A phenylalanine is the only aromatic residue in this binding site, a mostly helical surface on a bacterial four-helix bundle protein. The binder is a 77-residue miniprotein that meets it with its second and third helices. All structures and binding outcomes here are computational predictions, and none has been measured.

Target sequence: MKHAFDYEKLDCYRLAVSVNRWFSRAGFPRGRSHLRDQGLRASDSVVCNIAEGCSKKGTVVGKSNLLTALGSAGECCAVLDCVSLSGSVEQQEKLRRIGAMLFKMSN

Starting binder: MKEIKKLFKKIEKALKEAGLTDALNIVFEFRKAVFEVLEEYKNTDDEDEKKAVKKQLKRIEKELKSRLKLVEDYKKN

The predicted pose of the binder on its target:
């Protein structure tokens, strides 16, 4: 099989999976489970839309997938801004890197 | 399209009022990217492509509504 991912896409996908796993394991305070669910759903969207966008590279449809991933990464950041958790700063840095890669790929 | 523009306005206002400057800058960059895709969408004549892109724009709209609620709830607390 030919190498299907360029370096930037592979790193972006791996970072997105890492953030997704963090959300699935994160201990949100009692009464804040809605924010965990919101963040987890957004992080699922980042992963899935990177994969779909990469499979449709060079098309407006693929760009729209990457745009959805970019928005979902922003939503993950917003959730972490609204709750102060151990490790959240590291995840926000990962999300900023994901966002920069997605912005570059969608232009 | 008009609804997405309205949602961006509301989110940006709420973020300014909450003093969340870094989040506001992220939203500014996202808005720019969204409008670039909107322009490309206007120029797409293929109905299947148009439908697929419209589906993604609807997802973005839903995400913006959710983010607006999140920021507004944060402001109240």
């Amino acid at each position: 099989m030919k190498h299907a991912f360029d370096y930037e896409k592979l790193d972006c996908y791996r970072l997105a999976v890492s953030v997704n796993r963090w959300f699935s394991r994160a201990g949100f305070p009692r009464g804040r489970s809605h924010l965990r669910d919101q963040g987890l759903r957004a992080s699922d969207s980042v992963v899935c839309n990177i994969a779909e966008g990469c499979s449709k590279k060079g098309t407006v449809v693929g760009k729209s997938n990457l745009l959805t991933a970019l928005g979902s990464a922003g939503e993950c950041c917003a959730v972490l801004d609204c709750v102060s958790l151990s490790g959240s700063v590291e995840q926000q840095e990962k999300l900023r890197r994901i966002g920069a890669m997605l912005f570059k790929m969608s232009n | 399209m008009k609804e997405i523009k309205k949602l961006f306005k509301k989110i940006e206002k709420a973020l300014k009022e909450a003093g969340l400057t870094d989040a506001l800058n992220i939203v500014f960059e996202f808005r720019k990217a969204v409008f670039e895709v909107l322009e490309e969408y206007k120029n797409t004549d293929d109905e299947d492509e148009k439908k697929a892109v419209k589906k993604q724009l609807k997802r973005i709209e839903k995400e913006l509504k959710s983010r607006l609620k999140l920021v507004e709830d944060y402001k109240k607390n």

Each variant is built on, and compared with, the best design so far, called the reference. Residues belong to the binder unless marked as the target's.

## Variant 1

Problem: I60 packs against target L67 and T68, while R67 hydrogen-bonds to the backbone of target G71 and touches target G74 and A78. What does I60V+R67H do?

Solution: The pair is computed to be strongly unfavorable, with no reliable binding pose. Both side chains shorten and may no longer reach their partners.

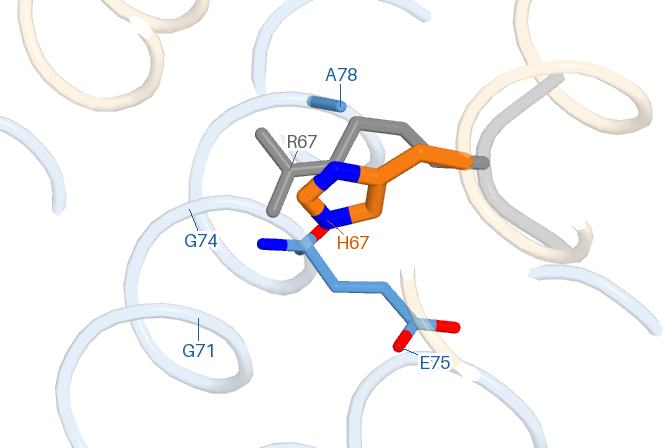
R67H beside target G71, G74, E75 and A78, with the old side chain gray, the new one orange and target residues blue. Only one of the repeated predictions is pictured each time, with dashes for its possible hydrogen bonds; some don't hold up in repeat predictions, and the text doesn't count them.

## Variant 2

Problem: F30 covers target L67, L70 and G71, V34 touches target L67, and N77 has no steady partner. How does F30M+V34A+N77Q fare?

Solution: It is computed to be about neutral, so the reference stays. M30 keeps target L70 and G71, A34 retains target L67, and Q77 only grazes the surface. Preserving hydrophobic character may explain the tolerance.

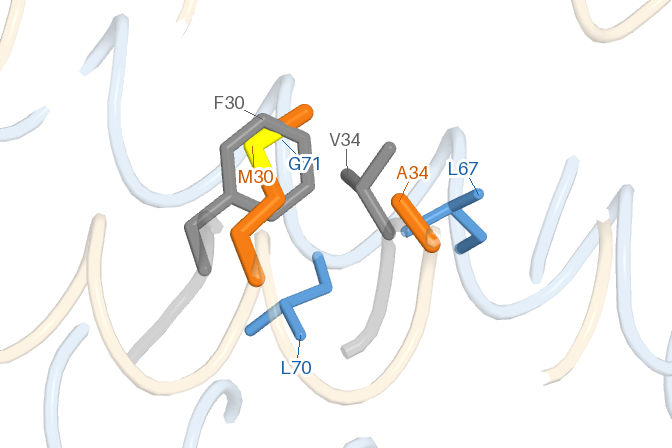
F30M+V34A beside target L67, L70 and G71.

## Variant 3

Problem: L70 rests on target A78, V79 and C82, and Y74 on target C82. What follows from L70V+Y74R?

Solution: The computed effect is unfavorable. V70 reaches only target A78, and R74 merely brushes target D81. Uncovering this nonpolar patch is the likely cost.

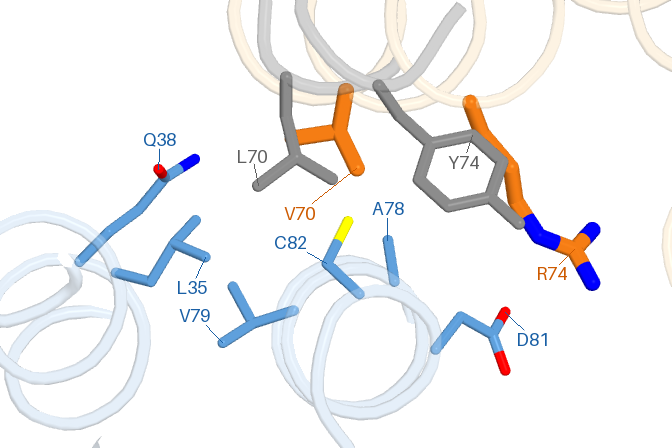
L70V+Y74R beside target A78, V79, D81 and C82.

## Variant 4

Problem: F30 lies on target L67, L70 and G71, V53 on target V60 and S64, and R67 along target G71, G74 and A78. What about F30R+V53N+R67H?

Solution: This variant is computed to be highly unfavorable and has no dependable pose. Charged and polar groups probably suit the hydrophobic contacts poorly, though R67H could also contribute.

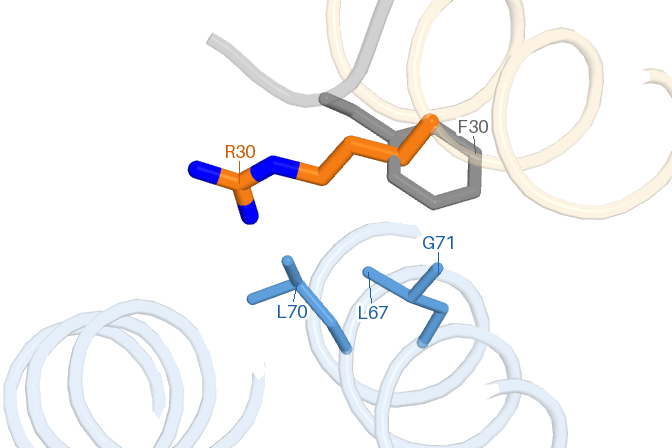
F30R beside target L67, L70 and G71.

## Variant 5

Problem: F30 and I60 share target L67, and L70 meets target A78, V79 and C82. How does F30V+I60A+L70F compare?

Solution: No convincing complex emerges, and the edits are computed to be strongly unfavorable. Shrinking two central side chains while enlarging another may spoil the fit.

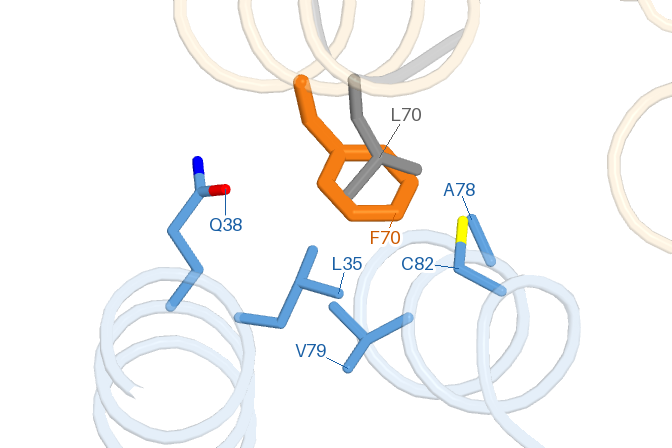
L70F beside target A78, V79 and C82.

## Variant 6

Problem: E49 touches target V60 and V61, E63 sits against the like-charged target E75, and S66 hydrogen-bonds to target Q38 and E75. What does E49Q+E63D+S66Q bring?

Solution: A large unfavorable change is computed, leaving the pose uncertain. D63 keeps the negative charge and Q66 may be too long for serine's hydrogen bonds, but the cause is unresolved.

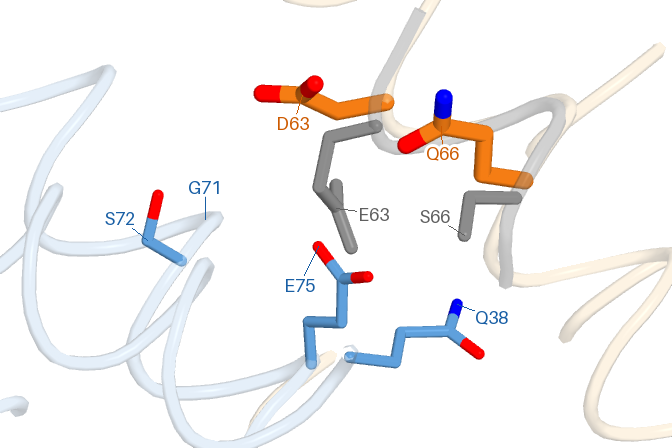
E63D+S66Q beside target Q38, S72 and E75.

## Variant 7

Problem: E49 contacts target V60 and V61, S66 bonds to target Q38 and E75, and R67 to the target G71 backbone. What happens with E49F+S66R+R67V?

Solution: Together they are computed to be very unfavorable, without a trustworthy pose. Disrupted hydrogen bonding is plausible, though the edits cannot be separated.

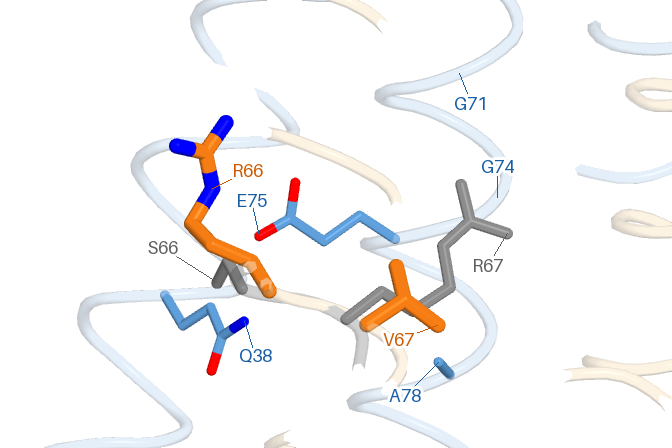
S66R+R67V beside target Q38, G71 and E75.

## Variant 8

Problem: E40 touches target V60 and forms a salt bridge with target K63, A52 meets target V61, and E63 adjoins target E75. How does E40Q+A52M+E63D do?

Solution: It is computed to be unfavorable. Q40 keeps only a hydrogen bond to target K63, and M52 still meets target V61. D63 bonds to target S72 but remains near target E75. Losing the salt bridge while keeping the repulsion may be responsible.

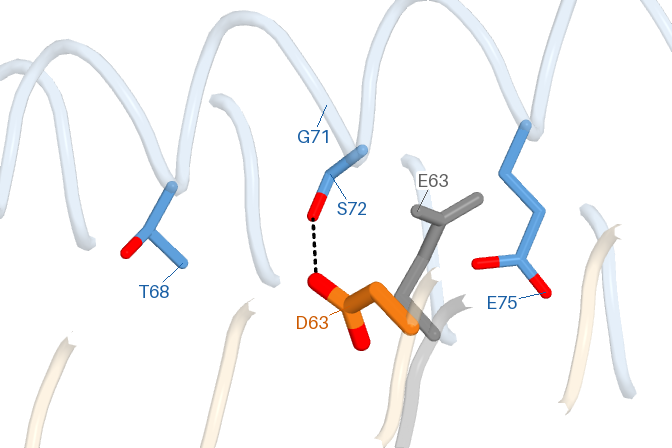
E63D beside target S72 and E75.

## Variant 9

Problem: E40 pairs with target K63, E63 faces target E75, and L70 covers target A78, V79 and C82. What comes of shortening all three with E40D+E63D+L70A?

Solution: The result is computed to be sharply unfavorable, and no pose is reliable. Alanine probably leaves the nonpolar patch bare, and aspartate may fall short of the lysine.

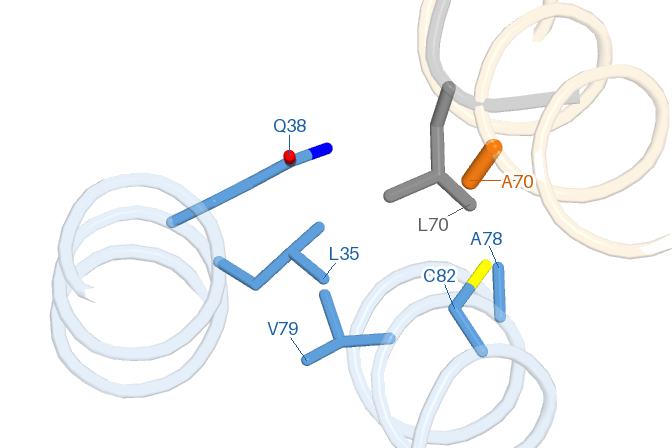
L70A beside target A78, V79 and C82.

## Variant 10

Problem: E29 only grazes the site's phenylalanine, target F103. What does E29L do alone?

Solution: This edit is computed to be unfavorable. L29 does settle against the ring, but I60 loses target T68, S66 its bond to target E75, and R67 target A78. Other contacts appear near target D81, so the binder may shift at a net cost.

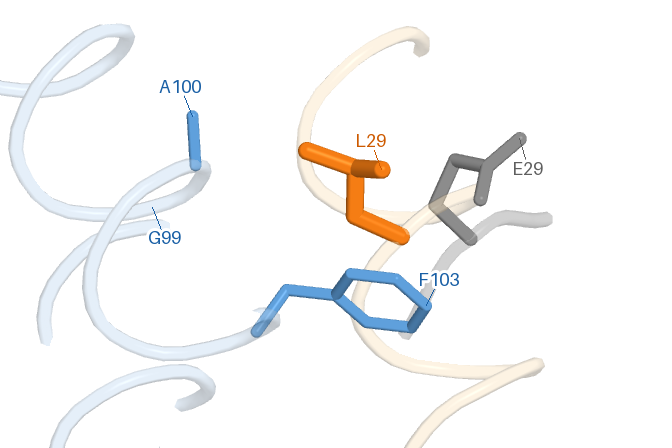
E29L beside target G99, A100 and F103.

## Variant 11

Problem: Q56 packs against target S64 and N65 and hydrogen-bonds to target T68. What is the effect of Q56N?

Solution: Q56N is computed to be favorable and enters the reference. N56 now bonds to target S64, and E36 gains a salt bridge with target K63, although R67 loses its backbone bond. The shorter amide may let the helices seat better.

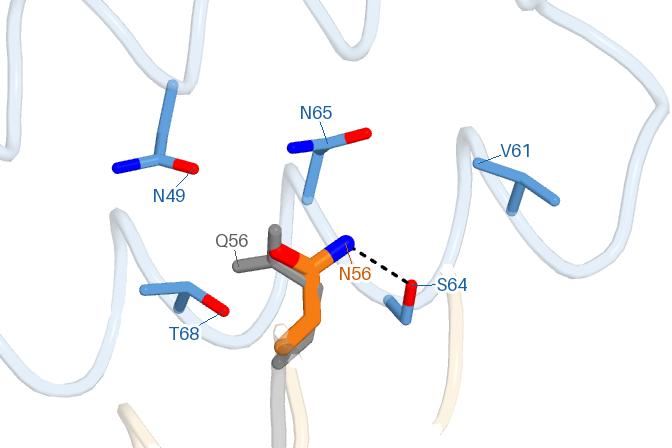
Q56N beside target S64, N65 and T68.

## Variant 12

Problem: V34 now barely reaches target L67, and R67 rests on target G74. How does V34A+R67I fare?

Solution: The computed change is favorable, and both edits carry forward. A34 packs against target L67, I67 against target E75, and A23 gains target A78, while the E36 salt bridge goes. Smaller side chains may allow a closer fit here, although earlier variants with H67 or V67 caution that size is not everything.

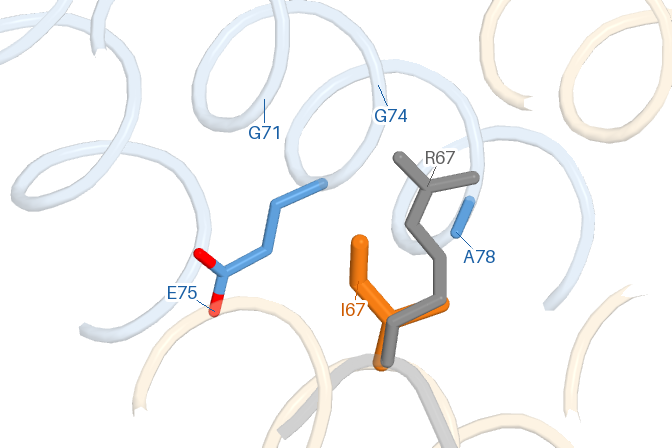
R67I beside target G71, G74, E75 and A78.

## Variant 13

Problem: I60 spans target L67 and T68. What does I60A do by itself?

Solution: It is computed to be unfavorable, so the reference keeps I60. A60 touches only target L67, and I26 and E49 also lose contacts. In this setting, alanine probably leaves a gap.

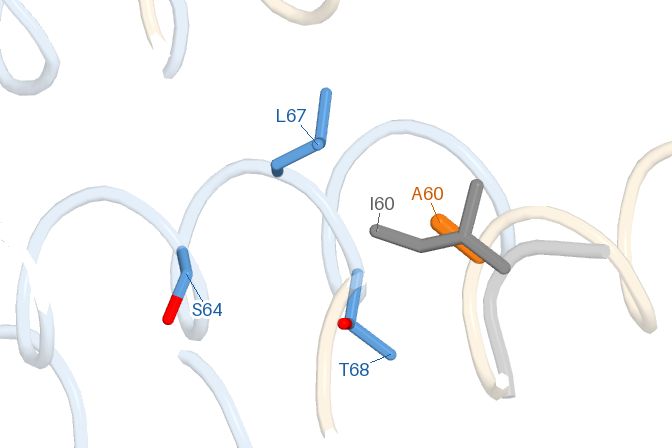
I60A beside target S64, L67 and T68.

## Variant 14

Problem: L20 touches target D81, R59 skims target T68, and E63 contacts target G71 and S72 near target E75. What results from L20F+R59Y+E63Q?

Solution: The three are computed to be favorable and join the reference. F20 adds target C82, Y59 lies against target T68, and Q63 bonds to target S72 and the target T68 backbone. Broader aromatic packing and relief of charge repulsion could both contribute.

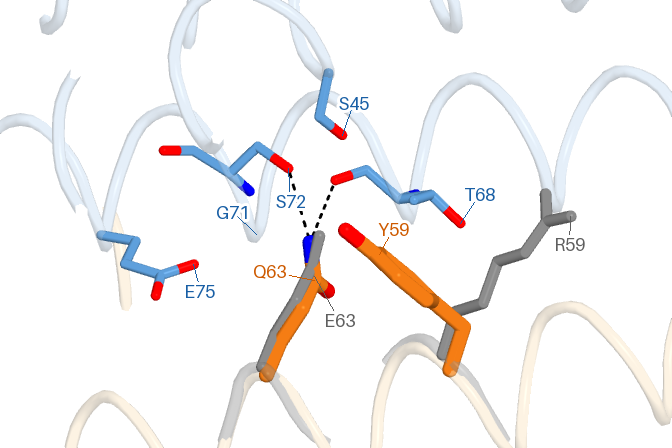
R59Y+E63Q beside target T68, G71, S72 and E75.

## Variant 15

Problem: N25 hardly touches target R96, A33 meets target F103, and I60 spans target L67 and T68. What does N25E+A33V+I60A give?

Solution: This combination is computed to be favorable and becomes the reference. E25 forms a salt bridge with target R96, V33 reaches target K63, L67, L70, F103 and S106, and A60 barely meets target L67. Since I60A alone was unfavorable, its partners may offset it or change the space it must fill.

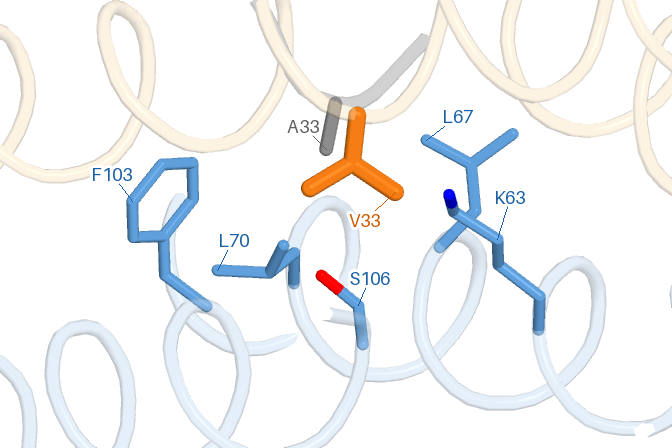
A33V beside target K63, L67, L70, F103 and S106.

## Variant 16

Problem: I26 nestles among target L70, A73, G74, C77, L95 and R96, while Y41 grazes target V60. How does I26K+Y41Q compare?

Solution: The pair is computed to be unfavorable and is dropped. Q41 still grazes target V60, K26 touches only target A73, G74 and G99, and the E25 salt bridge disappears. Lysine likely fits poorly in a hydrophobic pocket beside an arginine.

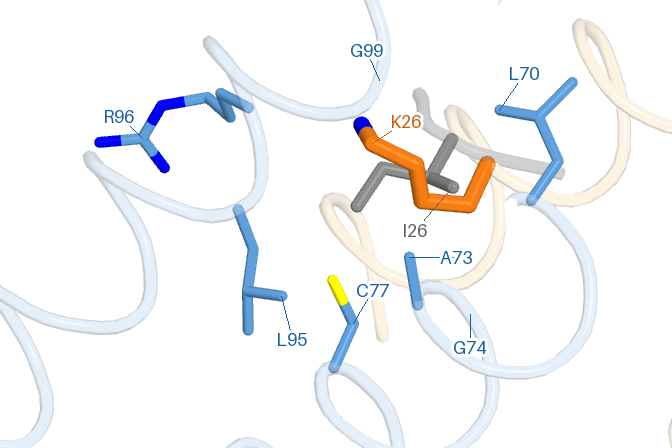
I26K beside target L70, A73, G74, C77, L95 and R96.

## What the target wants

The best design is variant 15, carrying L20F+N25E+A33V+V34A+Q56N+R59Y+I60A+E63Q+R67I. It has a confidently modelled interface and is computed to be far more favorable than the start.

Final binder: MKEIKKLFKKIEKALKEAGFTDALEIVFEFRKVAFEVLEEYKNTDDEDEKKAVKKNLKYAEKQLKSILKLVEDYKKN

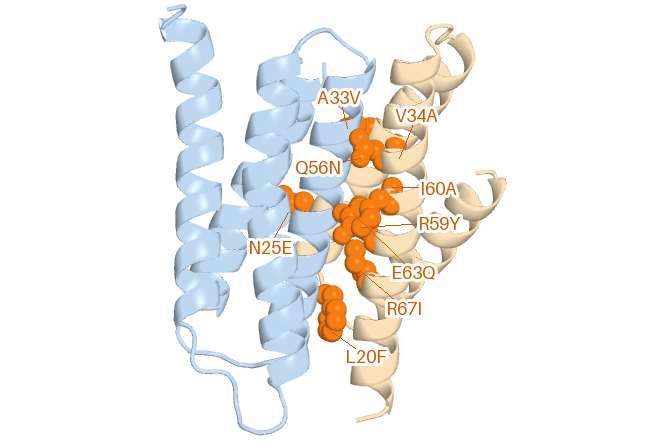
The final complex, with the target pale blue, the binder pale orange and side chains that differ from the start as orange spheres.

The predictions favor a hydrophobic center, with I26 in its pocket and F30 and V33 over target L67 and L70, V33 also reaching target F103. They favor leucine at binder position 70 and aromatics at 20 and 74, around target C82. Neutral amides at 56 and 63 suit target S64 and S72, with Y59 and I67 packing alongside. Acidic D22 and E25 pair with target R96, and E36 and E40 with target K63.

The predictions argue against charges at 26 or 30, an acid at 63 near target E75, shrinking L70, enlarging S66, and leucine at 29. Only Q56N, E29L and I60A were tried alone, so most preferences are inferences from combinations, and I60A shows how much an edit's value can depend on its companions.